Q: Which surface of the target, an NAD-dependent epimerase/dehydratase domain-containing protein from Bacteroidales, does this nanobody cover?

Target: MKSKILLTGATGYIGYNIAKQLLQTGYSLRFFVRNPKDCILGMNAEIITGDIRCYSDVENAVSGCDYVIHAAGLFTFDELRKEEIYDVNVNGTKNICEAVKKCNIKRLVYGK

Starting nanobody: QVQLQESGGGTVQPGGSLKLSCSAAPEIYLRYSLFGWFRQAPGQEREFVAGIIRTGGKTYYADSVKGRFTISRDNAMNAVYLQMNSVKAEDTAVYYCAASNVISNPGRPEYYPYWGQGTQVTVSS

Predicted starting complex, target first:
Amino acid sequence: MKSKILLTGATGYIGYNIAKQLLQTGYSLRFFVRNPKDCILGMNAEIITGDIRCYSDVENAVSGCDYVIHAAGLFTFDELRKEEIYDVNVNGTKNICEAVKKCNIKRLVYGK
Amino acid sequence: QVQLQESGGGTVQPGGSLKLSCSAAPEIYLRYSLFGWFRQAPGQEREFVAGIIRTGGKTYYADSVKGRFTISRDNAMNAVYLQMNSVKAEDTAVYYCAASNVISNPGRPEYYPYWGQGTQVTVSS
Repeated sequence: MKSKILLTGATGYIGYNIAKQLLQTGYSLRFFVRNPKDCILGMNAEIITGDIRCYSDVENAVSGCDYVIHAAGLFTFDELRKEEIYDVNVNGTKNICEAVKKCNIKRLVYGK
Repeated sequence: QVQLQESGGGTVQPGGSLKLSCSAAPEIYLRYSLFGWFRQAPGQEREFVAGIIRTGGKTYYADSVKGRFTISRDNAMNAVYLQMNSVKAEDTAVYYCAASNVISNPGRPEYYPYWGQGTQVTVSS
């Protein structure tokens, strides 16, 4: 049985490149995305949609995986989106960390 | 309590048309990204018919229905539709609407947590 890797942010700038590299491996892959894009729909990976700010969505996506690569984030200096940036980047990461602990994930990797 | 409700089933002659509707509770419609139609004839396993991704409108079809059936959705009405044209006897089945957030394999019924009760379509002369 292959180890399963969850990647958040597969449609983001950094995450898409990670997704392409992961497809070169022998791992079983799961992508967790907010809004699916055509660029990932044909990839050999399980694709689950959800909101990283919703803990139950995050727990469902993390459950059953061995490793998590957290590459989701909202990077903008638009002051009108300041609360959304905080909510995604901070509260979303809190949800990932809590789900990783609850689901006995072997390793969490996330980008700065 | 019904979360997905199909309607529009009935009897139709070969070569005829029917339009099926799937009405979703607002919280279900907004919660899930993929809506699918499946069908099951007596003694057969549940078979994928068509699927649609709510936000982008991307569609998927089983080979057996391509060119004859059209899936669509109306985000304002929280509804998904299956337009069945040029129907054949082999289309006779109970048709089910289903919803999922696992969008990578739209034809796999085990990935759909929510299902309607089904509506009977009978193609007979």

A: It covers a strand, target residues Glu46 to Thr49, and its surroundings. The binder's CDR3 runs along that strand, CDR2 rests on target Leu41, and CDR1 reaches target Thr49 and Asp57. Numbering is sequential along each chain, not by antibody convention. Every structure and binding effect here is computed rather than measured.

Q: Each round alters the incumbent, the best binder so far. Is the variant with tryptophan in place of Ile103 going to bind worse?

A: Yes, far worse, by prediction. In CDR3, Ile103 nestles among target Pro36, Leu41, Ile47 and Thr49, and its backbone hydrogen-bonds to that of Ile47. The variant has no reliable pose, probably because tryptophan is too bulky there.

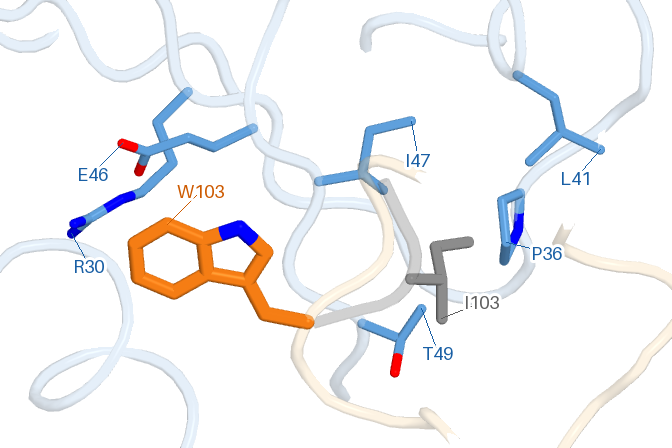
Tryptophan (orange) in place of Ile103 (gray), with target residues including Pro36, Leu41 and Ile47 in blue. The close-ups each come from a single predicted structure, whose polar contacts are dashed; only those that persist from model to model count as bonds in the text.

Q: Are alanine in place of Val102 and threonine in place of Ser104 bad news for binding?

A: Neither good nor bad, as modelled, so the incumbent stays. The pose shifts: position 102 leaves target Ile48 and only grazes Ile47. Position 104 moves from target Glu46 and Ile47 onto Ile48 and hydrogen-bonds to Thr49, perhaps compensating.

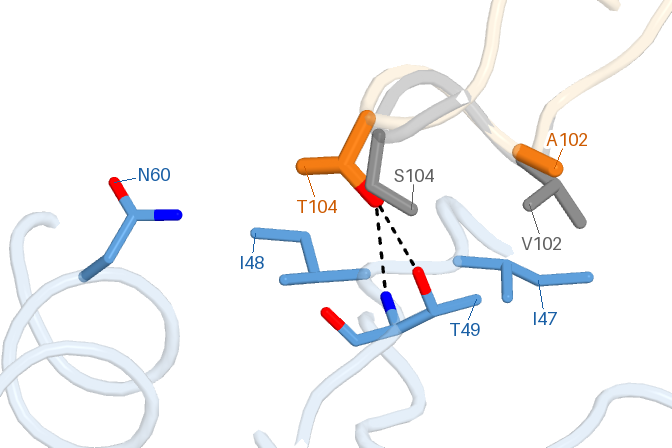
Alanine in place of Val102 and threonine in place of Ser104 near target Ile48 and Thr49, with the old binder overlaid on the new pose.

Q: True or false: arginine in place of Ser33, with leucine in place of Tyr111, would favor binding.

A: False; predicted binding falls sharply. Ser33 hydrogen-bonds to target Thr49, while Tyr111 brushes target Glu46. The variant cannot be placed with confidence. Arginine may crowd the strand, but either substitution could be responsible.

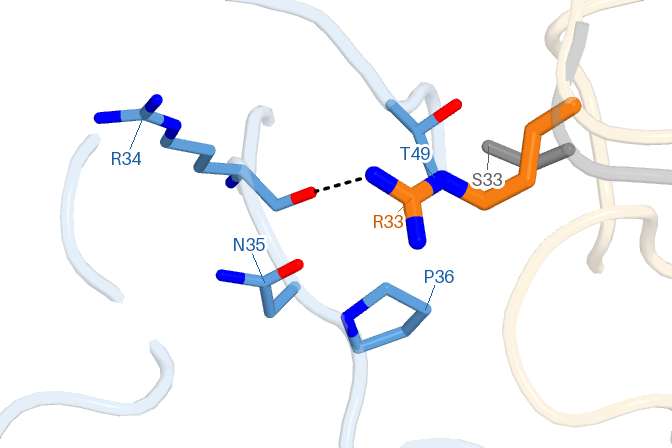
Arginine in place of Ser33, near target Pro36 and Thr49.

Q: Do asparagine in place of Arg31 and tyrosine in place of Val102 damage the interface?

A: Yes, binding is expected to suffer greatly, and no clear pose emerges. Neutral asparagine cannot keep Arg31's salt bridge to target Asp57, and tyrosine may sit differently on target Ile48. Their effects cannot be separated.

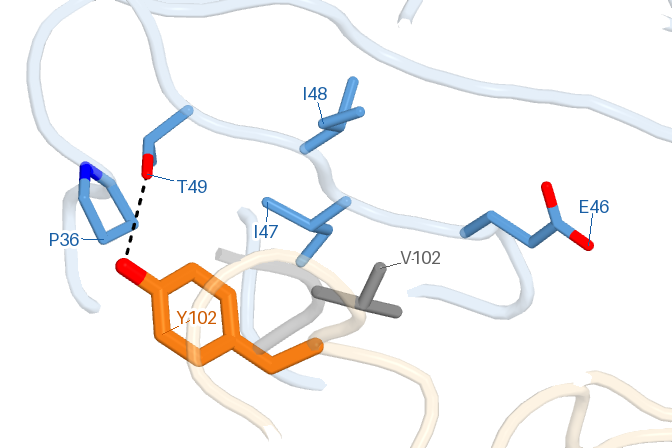
Tyrosine in place of Val102, near target Glu46 and Ile48.

Q: Is the variant with only threonine in place of Ser104 going to bind worse?

A: Yes, predicted binding is worse, and the pose uncertain. Ser104 lies against target Glu46 and Ile47, hydrogen-bonding to the latter's backbone. Threonine's extra methyl may not fit there; the accompanying alanine apparently offsets that cost in the earlier round.

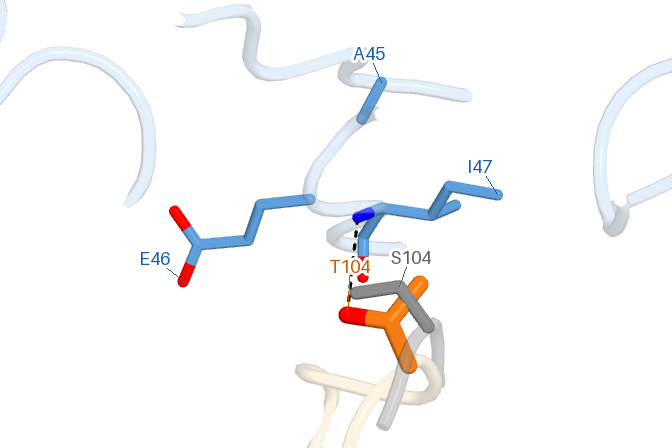
Threonine in place of Ser104, beside target Ala45, Glu46 and Ile47.

Q: Are tryptophan in place of Arg31 and glutamate in place of Ser33 bad news?

A: Yes, very bad news in the prediction, which settles on no pose. Both CDR1 contacts, to target Asp57 and Thr49, are at stake. Removing a positive charge while adding a negative one plausibly suits that aspartate poorly.

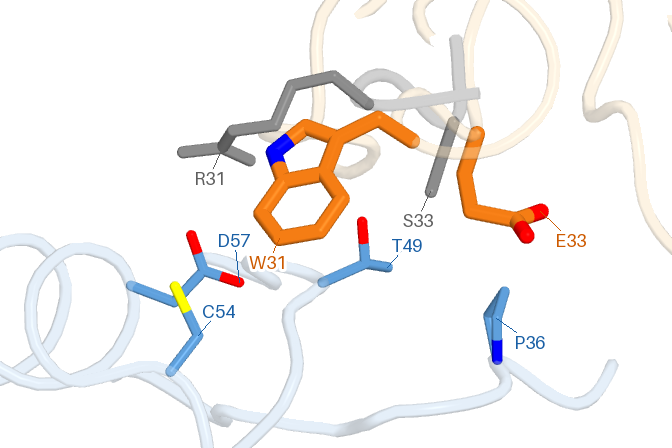
Tryptophan in place of Arg31 and glutamate in place of Ser33, near target Thr49 and Asp57.

Q: True or false: phenylalanine in place of Ile103 would favor binding.

A: False; it is predicted to disfavor binding, leaving no dependable pose. Hydrophobicity alone seems insufficient: a flat ring may not fit between target Pro36, Leu41 and Ile47 as branched isoleucine does.

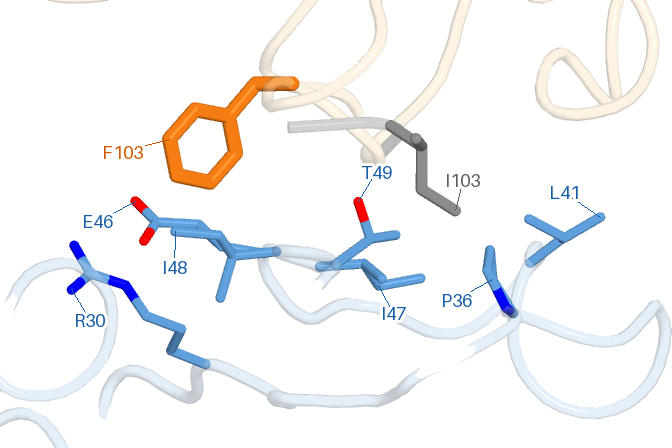
Phenylalanine in place of Ile103, among target Pro36, Leu41 and Ile47.

Q: Do aspartate in place of Ile53 and valine in place of Tyr111 damage the interface?

A: Yes, modelled binding suffers badly, with no convincing placement. Ile53 rests on target Leu41, an unwelcoming neighbor for a charge. Losing tyrosine's light touch on target Glu46 may also matter.

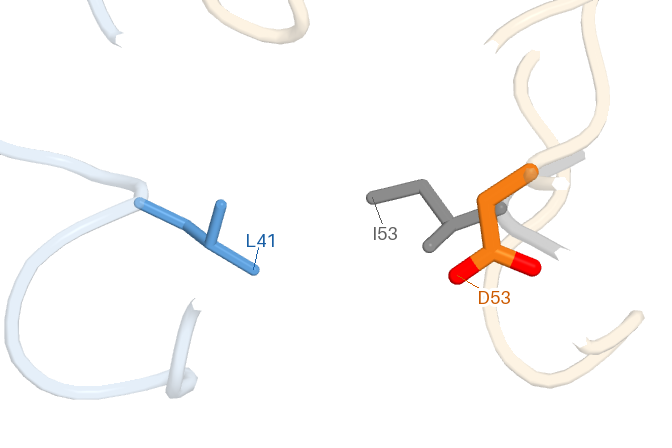
Aspartate in place of Ile53, beside target Leu41.

Q: Is the variant with valine in place of both Ile103 and Ser104 going to bind worse?

A: Yes, worse, as computed, and its pose is unresolved. Position 103 has one less carbon to offer target Pro36 and Leu41, and position 104 loses the hydroxyl that can bond to target Ile47. Either loss could explain it.

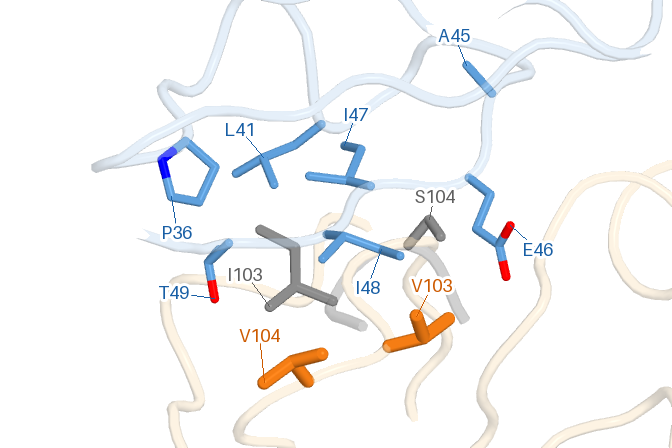
Valine in place of Ile103 and Ser104, near target Leu41, Glu46 and Ile47.

Q: Are alanine in place of Lys58 and aspartate in place of Ser104 bad news?

A: Neither good nor bad, by prediction, and neither is kept. In an altered pose, alanine lacks lysine's contact with target Leu41. Aspartate trades serine's contacts for packing against target Ile48 and hydrogen bonds to Thr49, which may balance the losses.

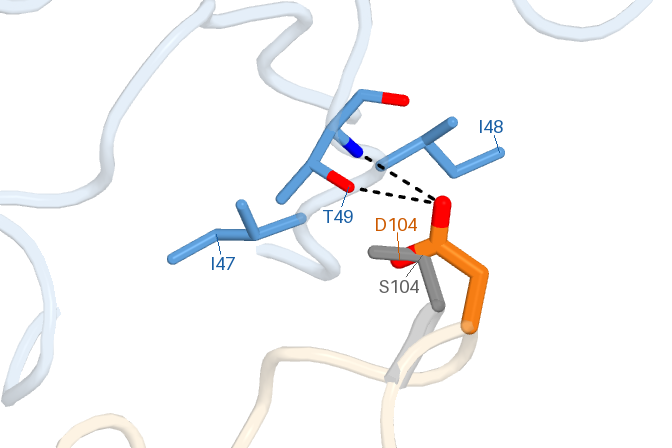
Aspartate in place of Ser104 near target Ile48 and Thr49, with the old binder overlaid on the new pose.

Q: True or false: alanine in place of Val102, with asparagine in place of Tyr111, would favor binding.

A: False; the pair strongly disfavors predicted binding and yields no trustworthy pose. Smaller side chains presumably cover target Ile48 and Glu46 less well, though the modest original contacts hardly explain so large a drop.

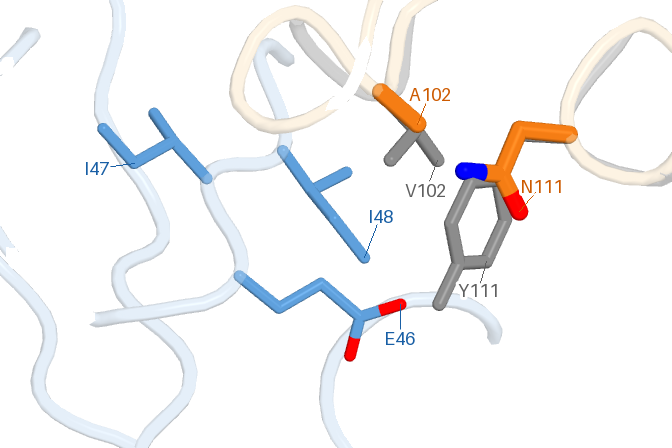
Alanine in place of Val102 and asparagine in place of Tyr111, laid onto the earlier pose near target Glu46 and Ile48.

Q: Do leucine in place of Asn101 and asparagine in place of Ser104 damage the interface?

A: Yes, computed binding suffers, and the pose becomes doubtful. Asn101 hydrogen-bonds to target Thr49 through both backbone and side chain. Leucine's side chain cannot do so, and asparagine may be too large beside target Ile47.

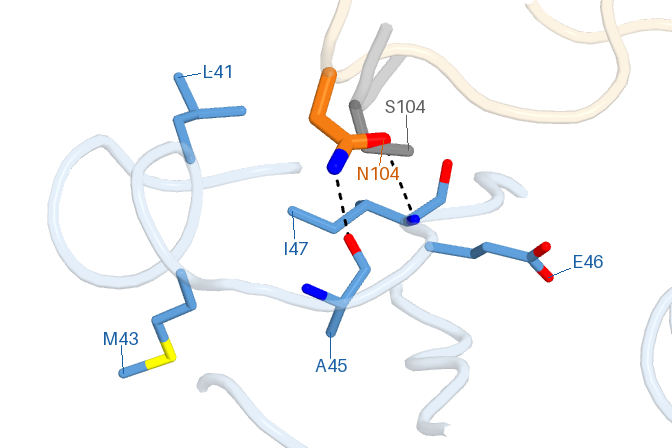
Asparagine in place of Ser104, near target Ala45, Glu46 and Ile47.

Q: Is the variant with phenylalanine in place of Ile53 and tryptophan in place of Val102 going to bind worse?

A: No, it is predicted to bind better and becomes the incumbent. Phenylalanine keeps target Leu41 and adds Pro36. Where valine meets only target Ile48, tryptophan also spreads over Arg30 and Glu46. Broader packing probably helps, though neither ring can take sole credit.

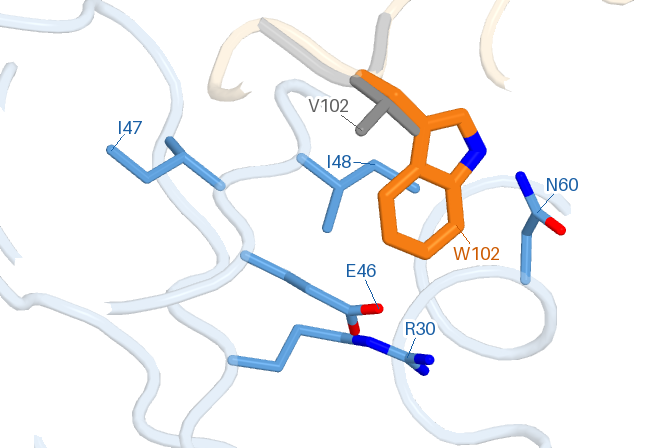
Tryptophan in place of Val102, with target Arg30, Glu46 and Ile48.

Q: Is arginine in place of Tyr111 bad news for this incumbent?

A: No, it's good news for predicted binding, and it carries forward. A glancing contact with target Glu46 becomes a salt bridge, which apparently outweighs repulsion from nearby target Arg30.

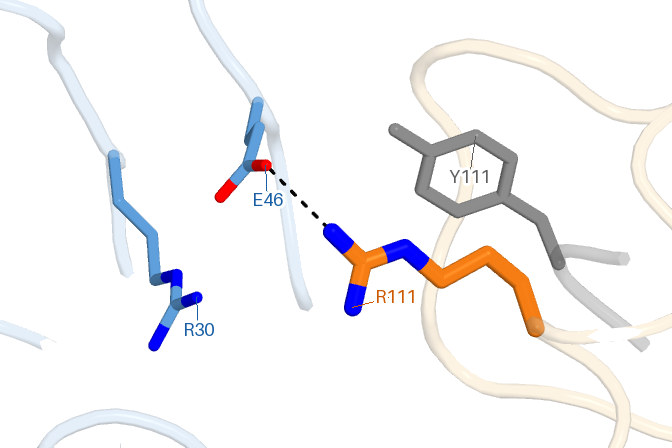
Arginine in place of Tyr111, with target Arg30 and Glu46.

Q: True or false: isoleucine in place of Phe53, with leucine in place of Gly56, would favor binding.

A: True, as modelled, and both are kept. Either residue at 53 contacts target Leu41. Glycine makes no lasting contact, whereas leucine lies against target Pro36 and Lys37. Binder Ile103 also regains contact with target Leu41. The added packing may explain the gain, but the substitutions are not assessed separately.

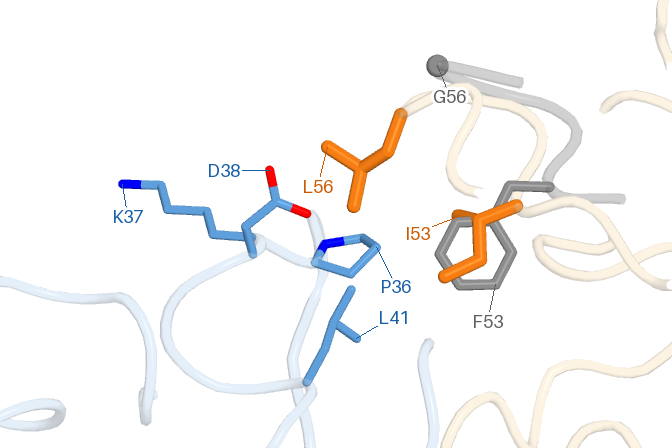
Isoleucine in place of Phe53 and leucine in place of Gly56, near target Pro36, Lys37 and Leu41.

Q: Does serine in place of Arg111 damage the interface?

A: Yes, binding is expected to suffer severely, with no credible pose, so arginine stays. Serine cannot form the salt bridge to target Glu46. Since tyrosine supports a pose without one, lost reach may matter too.

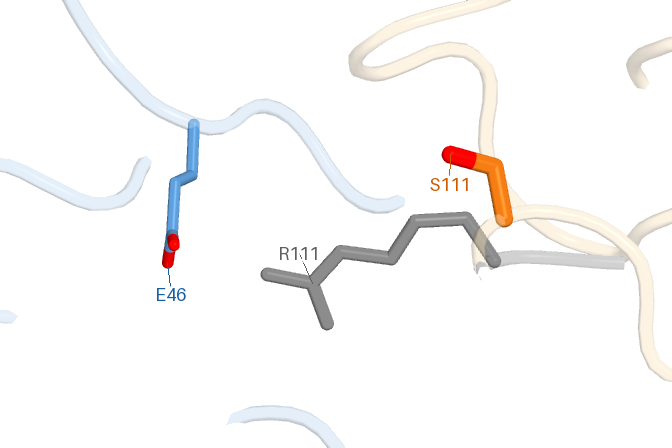
Serine in place of Arg111, laid onto the earlier pose beside target Glu46.

Q: Which design is best overall?

A: The one with leucine in place of Gly56, tryptophan in place of Val102 and arginine in place of Tyr111. It is predicted to bind far better than the start, with moderate confidence in its interface.

Final nanobody: QVQLQESGGGTVQPGGSLKLSCSAAPEIYLRYSLFGWFRQAPGQEREFVAGIIRTLGKTYYADSVKGRFTISRDNAMNAVYLQMNSVKAEDTAVYYCAASNWISNPGRPERYPYWGQGTQVTVSS

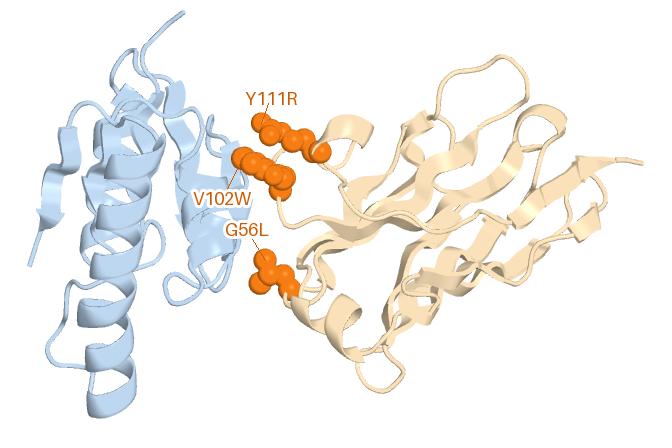
The final complex, target pale blue and binder pale orange, with side chains that differ from the start as orange spheres.

Q: What does this target want from a binder?

A: The predictions favor a CDR3 fitted closely to the target's strand: polar Asn101 on target Thr49, branched Ile103 in the hydrophobic patch, and small Ser104 bonding to target Ile47. Beside these, they favor a broad aromatic at 102 and a long, positive side chain at 111 facing target Glu46.

In CDR2, they favor aliphatic residues at 53 and 56 over target Leu41 and Pro36. In CDR1, they favor keeping positive Arg31 for target Asp57 and small, polar Ser33 for target Thr49.

They disfavor aromatics at 103, threonine alone at 104 and serine at 111. Acidic residues at 33 or 53 also look best avoided, though that evidence, like much of the rest, comes from paired substitutions.